The target was a Sel1 repeat protein from Acinetobacter.

Target sequence: MTNDELIQKGRELVKQAVPDYEQAYKLLDLAYKRGSPEATYAIATWYLHGGHFLEQDYVKGTEYLKKAAEMKWPDAMYDLAVSYERGVYVSKNKKKAFLLYLQSALRGSSEAVYEVSRCYYFGIGTRKNKILGTIWYDRAEELGSVRNDS

Starting minibinder sequence: MMEELKRRLREVIEDVEKYQKNPGKQEFYKKKILKKIKKILEDFPEFIAKQPAGAPMYFNSLRYRREVFEEEPHKVERLLARLQQFLEYLERQ

A model of the two together, with the target as the first chain:
């Protein structure tokens, strides 16, 4: 089975009437060991959120999150940027946060596009630039990650 | 209206923190959080439109943030960060 097939089967096991979280985790772990960034990120979210098969473990969750971000998974780069901006589970670093938001946006995260707009507009981790902030904000609105009433 | 908006944001932040700390009650707090954010989005658009541009920037992102939390609650840190950032912005105005 390919890594994508392992992950898809894991999702099916979670969606069953009686979910099989243990088997779903085993499939995710196999895909992780085979180098899947998506599976690495999924495991991170299970540790960070907790509740089902895994007890919540912020230390392990952050370790998997960093691995998935190193593999350029957009959601992982986004969530790690949030951690760096707030100083949660990592030492606060607004420059790293901005760069991770930007990398996430460039790899297709519509949510990260808004974050880049905010970072430019307010000078978070980058030199303040309201013109670039507005350009990125308009793009976020086109992508649907922000909605203005007019 | 500003103090009421700040008060409601603080209440939602508290519920999100309780959501994170209480895995056995997450569905209860999720429903509370979604309802309170919906009310904020309903009650404050005209007030926000009269504020400096930073306030609309944060406010207009809450609808999408609420949708993400509803569909993918494991992304709760994204919601918490936004609520805190918006409140901090308002407190400095």
């Amino acid at each position: 089975m390919t890594n994508d097939e392992l992950i898809q089967k894991g999702r099916e096991l979670v969606k069953q009437a009686v979910p099989d979280y243990e088997q779903a985790y085993k499939l995710l772990d196999l895909a992780y060991k085979r180098g899947s960034p998506e599976a690495t990120y999924a495991i991170a979210t299970w540790y960070l959120h907790g509740g089902h098969f895994l007890e919540q473990d912020y230390v392990k969750g952050t370790e998997y999150l960093k691995k998935a971000a190193e593999m350029k998974w957009p959601d992982a780069m986004y969530d790690l940027a949030v951690s760096y901006e707030r100083g949660v589970y990592v030492s606060k670093n607004k420059k790293k946060a901005f760069l991770l938001y930007l990398q996430s946006a460039l790899r297709g995260s519509s949510e990260a596009v808004y974050e880049v707009s905010r970072c430019y507009y307010f000078g978070i981790g980058t030199r303040k630039n309201k013109i670039l902030g507005t350009i990125w904000y308009d793009r976020a609105e086109e992508l649907g990650s922000v909605r203005n009433d007019s | 209206m500003m103090e009421e908006l700040k008060r409601r944001l603080r209440e939602v932040i508290e519920d999100v923190e309780k959501y994170q700390k209480n895995p056995g009650k997450q569905e209860f707090y999720k429903k509370k959080i979604l309802k309170k954010i919906k009310k904020i989005l309903e009650d404050f658009p005209e007030f926000i439109a009269k504020q400096p541009a930073g306030a609309p920037m944060y406010f207009n992102s809450l609808r999408y943030r609420r949708e993400v939390f509803e569909e993918e609650p494991h992304k709760v840190e994204r919601l918490l960060a936004r609520l805190q950032q918006f409140l901090e912005y308002l407190e400095r105005q």

Every structure and outcome described here was computed, and no affinity was measured.

The first step applied Ser61Ala to the starting design, which served as the reference. Binder Ser61 lay in helix 3, against target Tyr114. Predicted binding fell sharply, and the mutation was dropped. The variant had no reliable placement on the target. The hydroxyl may have mattered, although it had shown no hydrogen bond to the target.

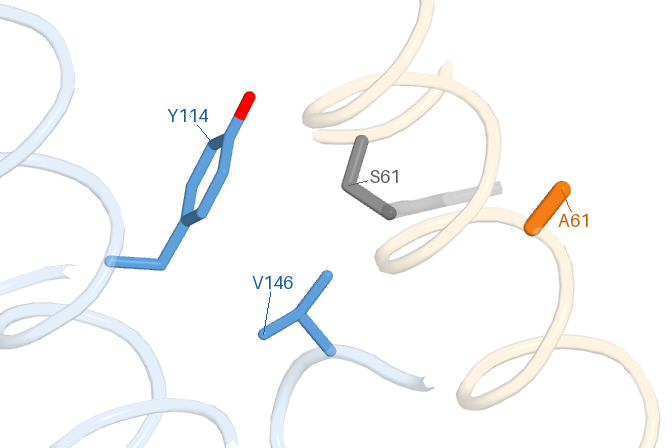
Ser61Ala laid onto the reference pose near Tyr114 and Val146, with the old side chain gray, the new one orange and target residues blue. Only one of the repeated predictions is pictured each time, with dashes for its possible hydrogen bonds; only those that persist from model to model count as bonds in the text.

Met57Trp, Ser61Val and Gln84Tyr came next. Met57, in helix 3, hydrogen-bonded through its backbone to target Tyr114 and nestled among Tyr114, Tyr121, Phe122 and Tyr137. Ser61 touched Tyr114, and Gln84, in helix 4, hydrogen-bonded to target Arg86. The variant was predicted to bind far worse and was discarded. Trp57 reached target Ser117 and Gly133 but lost Tyr114 and Phe122, Val61 still met Tyr114, and Tyr84 only grazed Arg86. No single mutation could be blamed.

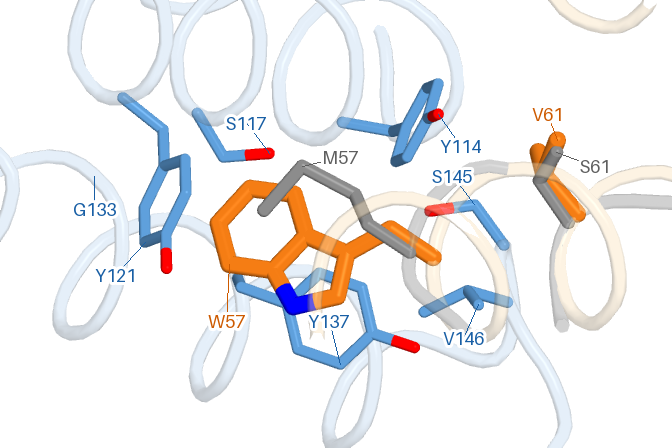
Met57Trp and Ser61Val among target Tyr114, Ser117, Tyr121 and Tyr137.

Ser61Leu placed a larger hydrocarbon at the contact with target Tyr114. It was expected to weaken the complex greatly and was not kept. Again no dependable pose emerged. Since alanine had also fared poorly, crowding alone seemed a weaker explanation than lost polarity.

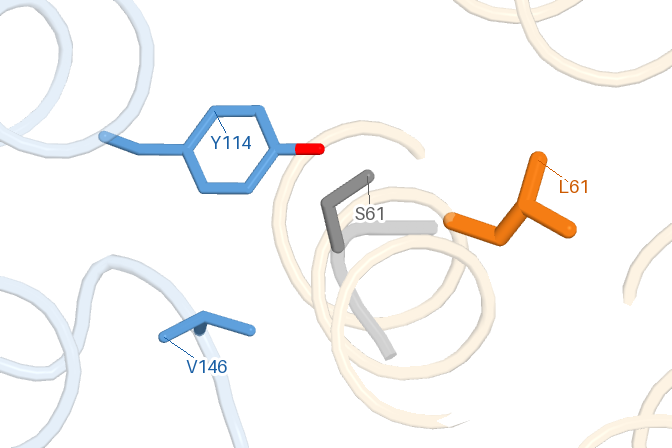
Ser61Leu laid onto the reference pose beside target Tyr114 and Val146.

Arg78Val changed a helix 4 residue that formed salt bridges with target Asp75, Asp79 and Glu111, hydrogen-bonded to the Asp75 backbone and lay against Tyr78. Predicted binding moved steeply downward, and the reference stood. Valine touched target Tyr78 and Val82, but a short, neutral side chain presumably left the acidic cluster poorly compensated, even with binder Lys75 now reaching Glu111.

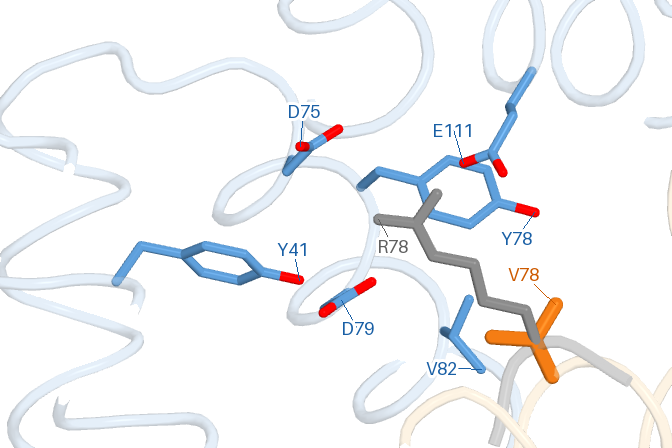
Arg78Val with target Asp75, Tyr78, Asp79, Val82 and Glu111.

Lys75Asn altered a binder loop residue that paired with target Asp75. This variant was predicted to bind much more weakly and was set aside. Asparagine merely brushed target Tyr41, and the salt bridge was gone, suggesting that this acidic patch needed the reach and charge of lysine too.

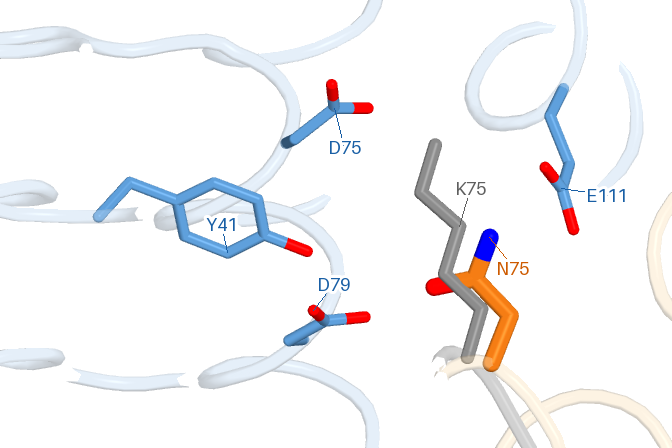
Lys75Asn near target Tyr41, Asp75, Asp79 and Glu111.

The next step combined Tyr19Thr, Arg78Lys and Tyr89Trp. Tyr19, in helix 1, hydrogen-bonded to target His49, Arg78 engaged the acidic cluster, and Tyr89, in helix 4, rested on target Phe122. The set was expected to weaken the complex severely and was rejected. Its pose was uncertain. Lysine preserves charge without arginine's broad hydrogen-bonding group, but the other mutations could equally have been responsible.

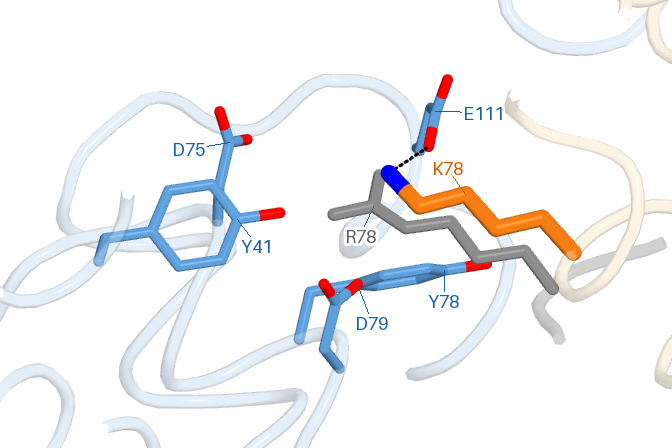
Arg78Lys with target Asp75, Tyr78, Asp79 and Glu111.

Gln20Glu, Gly54Val and Leu80Ala involved more peripheral positions. Gln20, in helix 1, had no steady partner, Gly54, in helix 3, skimmed target Tyr121 and Phe122, and Leu80, in helix 4, grazed target Arg86. Predicted binding dropped a long way, and none was retained. No reliable pose was found, and the sparse original contacts did not explain the loss. Valine may have lacked room where glycine had fitted.

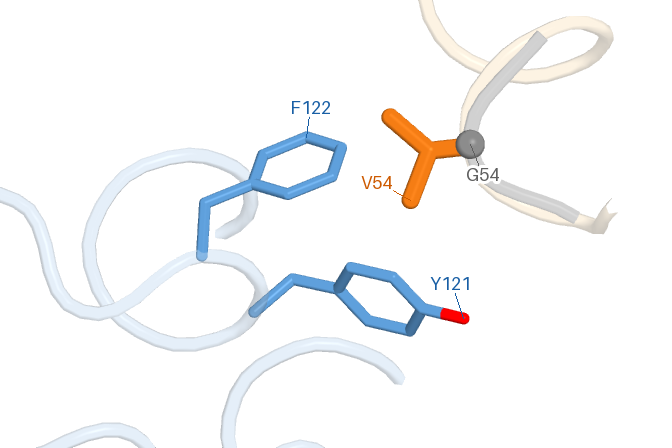
Gly54Val laid onto the reference pose beside target Tyr121 and Phe122.

Glu67Gln neutralized a helix 3 residue that formed a salt bridge with target Arg147. The variant was predicted to bind less well, so glutamate stayed. Glutamine held no steady contact despite its similar size, which pointed to charge as the useful property.

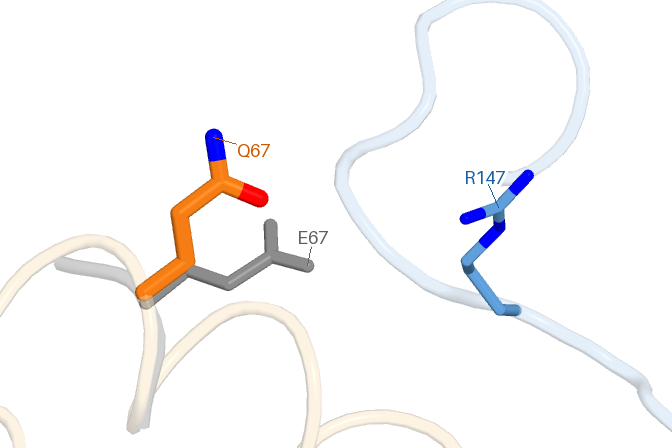
Glu67Gln beside target Arg147.

Tyr58Gln, Ala81Phe and Tyr89Phe were tried together. Tyr58, in helix 3, lay on target Arg118 and Phe122, Ala81, in helix 4, lightly touched target Val82 and Arg86, and Tyr89 met Phe122. The combination was expected to weaken the complex and was dropped. Phe81 packed against target Val82, Glu85, Arg86 and Arg118, and Phe89 kept its partner. However, Gln58 made only glancing contact, and binder Met57 lost its backbone hydrogen bond. The added packing apparently could not offset the losses around helix 3.

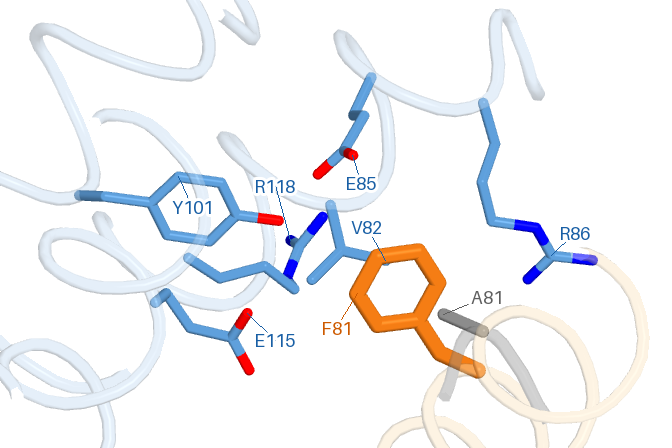
Ala81Phe among target Val82, Glu85, Arg86 and Arg118.

Met57Tyr, His74Ser and Gln85Trp followed. Met57 occupied the target's aromatic patch, the loop residue His74 touched target Thr45 and His49, and Gln85, in helix 4, hydrogen-bonded to target Glu85. Predicted binding showed no clear movement, and the reference remained. Tyr57 kept methionine's contacts and added hydrogen bonds to target Ser117 and the Gly133 backbone. Ser74 lost Thr45, while Trp85 exchanged its hydrogen bond for packing on target Glu85, Arg86 and Arg118. Gains and losses may have cancelled.

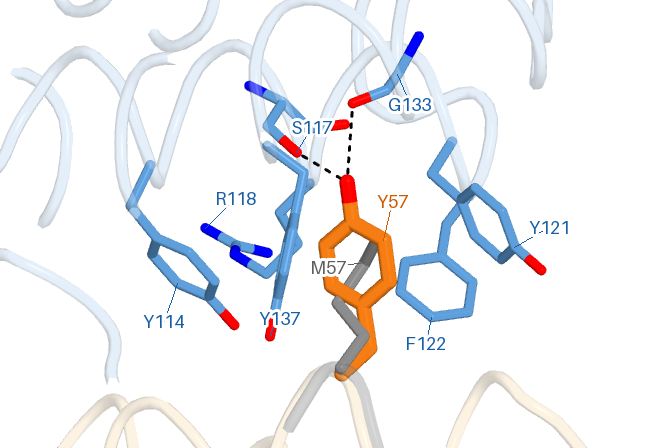
Met57Tyr among target Tyr114, Ser117, Tyr121, Phe122, Gly133 and Tyr137.

Another step joined Tyr19Phe, Lys32Arg and Ser61Gln. Tyr19 hydrogen-bonded to target His49, Lys32, in helix 2, had no lasting contact, and Ser61 adjoined target Tyr114. The variant was predicted to bind worse and was not adopted. Phe19 packed on His49 without the hydrogen bond, Arg32 remained unengaged, and binder Lys75 lost its salt bridge. Gln61 kept Tyr114 and hydrogen-bonded to the target Ser145 backbone. The milder decline was consistent with a preference for polarity at position 61, though it did not isolate one.

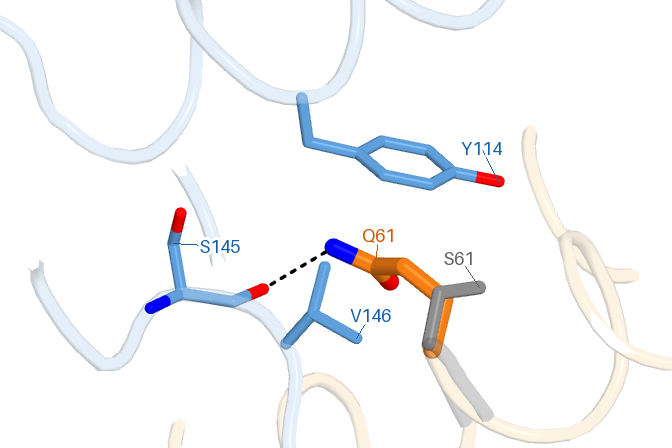
Ser61Gln near target Tyr114, Ser145 and Val146.

Glu77Gln neutralized a helix 4 residue that formed a salt bridge with target Arg86. It was expected to strengthen the complex, and the variant became the reference. Gln77 only brushed target Val82 and Val88. Elsewhere, binder Tyr19 gained packing on target His49, and binder Arg82 paired with target Glu85. The local contacts did not explain the gain, but removing a negative charge may have suited a binder surface that faced so many acidic residues.

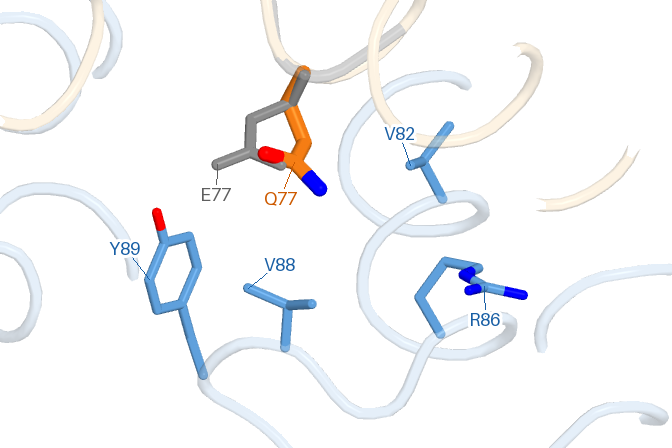
Glu77Gln near target Val82, Arg86, Val88 and Tyr89.

Pro56Leu, Met57Val and Arg78Phe were made on this new reference. Pro56, in helix 3, grazed target Tyr137, Met57 lay against target Ser117, Tyr121, Phe122 and Tyr137 with its backbone bonded to Tyr114, and Arg78 held the acidic cluster. Predicted binding declined steeply, and the set was discarded. The binder shifted on the target. Leu56 packed on Tyr137, Val57 touched only target Tyr114 and Arg118, and Phe78 lay on target Asp79 and Val82 without salt bridges. Losing arginine was a plausible cause, though not a separable one.

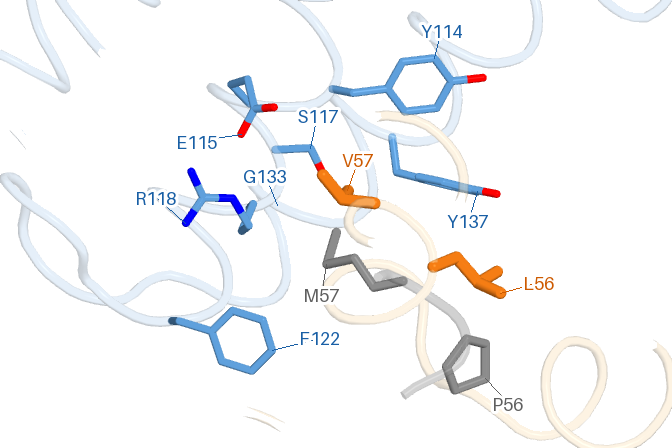
Met57Val and Pro56Leu near target Tyr114, Arg118, Phe122 and Tyr137.

Ser61Leu was then tried in the Gln77 background, where serine still touched target Tyr114. The variant was predicted to bind far worse, and serine was retained. Once more the binder had no dependable placement, so the apparent intolerance of leucine had persisted.

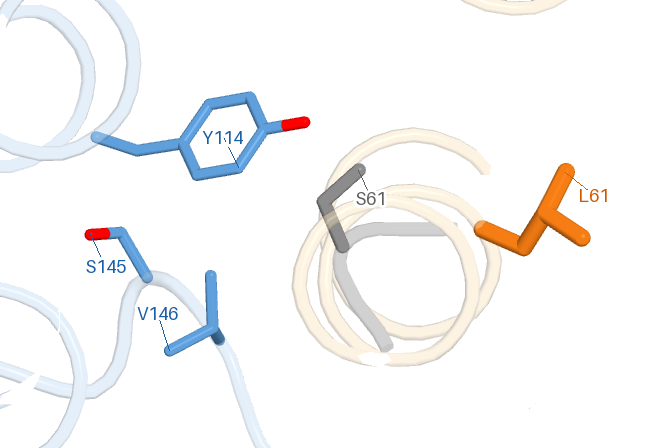
Ser61Leu laid onto the reference pose near target Tyr114, Ser145 and Val146.

Gln26Arg, Pro56Arg and Gln84Leu were introduced together. Gln26, in helix 2, hydrogen-bonded to the target His49 backbone, Pro56 skimmed target Tyr137, and Gln84 hydrogen-bonded to target Arg86. The mutations were expected to strengthen the complex, and all three entered the reference. Arg26 hydrogen-bonded to the backbone of target His49 and Gly50, and also bonded to and packed against His49 itself. Arg56 and Leu84 made only light contact, while binder Gln77 gained a hydrogen bond to Arg86. Arginine's reach at position 26 and the added positive charge were both plausible contributors, but neither was tested alone.

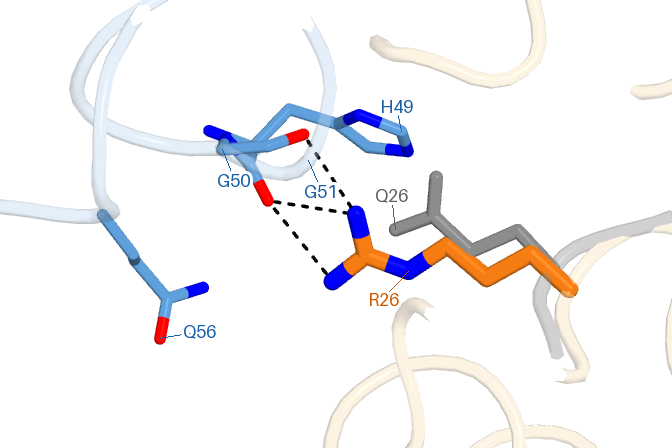
Gln26Arg beside target His49, Gly50, Gly51 and Gln56.

Arg78Ser placed a small polar residue where arginine bridged target Asp75, Asp79 and Glu111. Predicted binding fell heavily, and the reference was unchanged. Serine touched only target Tyr78, and a new pairing of binder Lys75 with target Glu111 did not rescue it. Polarity without length or charge appeared insufficient.

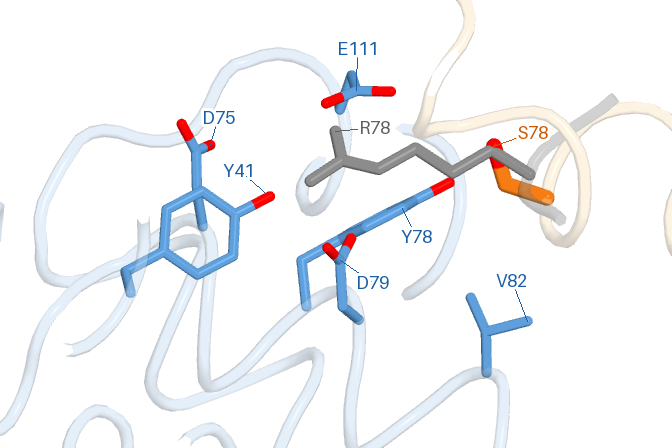
Arg78Ser with target Asp75, Tyr78, Asp79 and Glu111.

The best design therefore carried Gln26Arg, Pro56Arg, Glu77Gln and Gln84Leu. Its modelled interface was confident, and it was predicted to bind far better than the starting design.

Final sequence: MMEELKRRLREVIEDVEKYQKNPGKREFYKKKILKKIKKILEDFPEFIAKQPAGARMYFNSLRYRREVFEEEPHKVQRLLARLLQFLEYLERQ

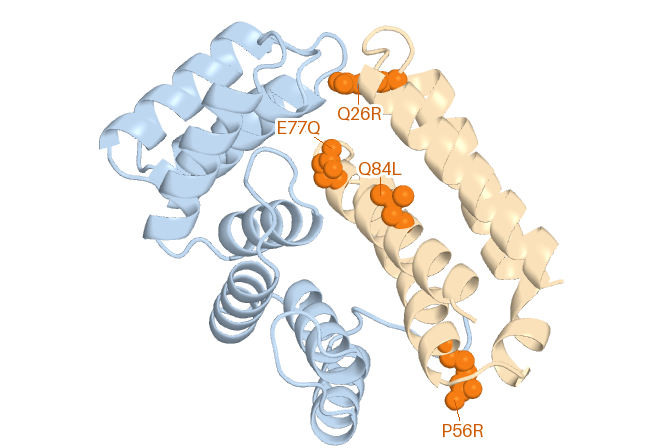
The final complex, with the target pale blue, the binder pale orange and side chains that differ from the start as orange spheres.

The predictions favored long, positively charged side chains facing the target's acidic residues. Binder Arg78 and Lys75 had the clearest support, at target Asp75, Asp79 and Glu111. Binder Arg65 and Arg82 paired with target Glu115 but were never varied. Elsewhere, glutamate was preferred at binder position 67, opposite target Arg147, and neutral glutamine at 77, so a salt bridge was not always an advantage.

At the target's aromatic patch of Tyr114, Tyr121, Phe122 and Tyr137, the favored design kept binder Met57, Tyr58, Ser61 and Tyr89, with the untested Asn60 hydrogen-bonding to target Tyr137, Arg147 and Asn148. Tyrosine at 57 appeared tolerable in combination. Around target His49, the design used binder Tyr19, Arg26 and His74, which together supplied hydrogen bonds and packing. The predictions argued most strongly against nonpolar replacements for binder Ser61 and against giving up the charge and reach of binder Lys75 or Arg78.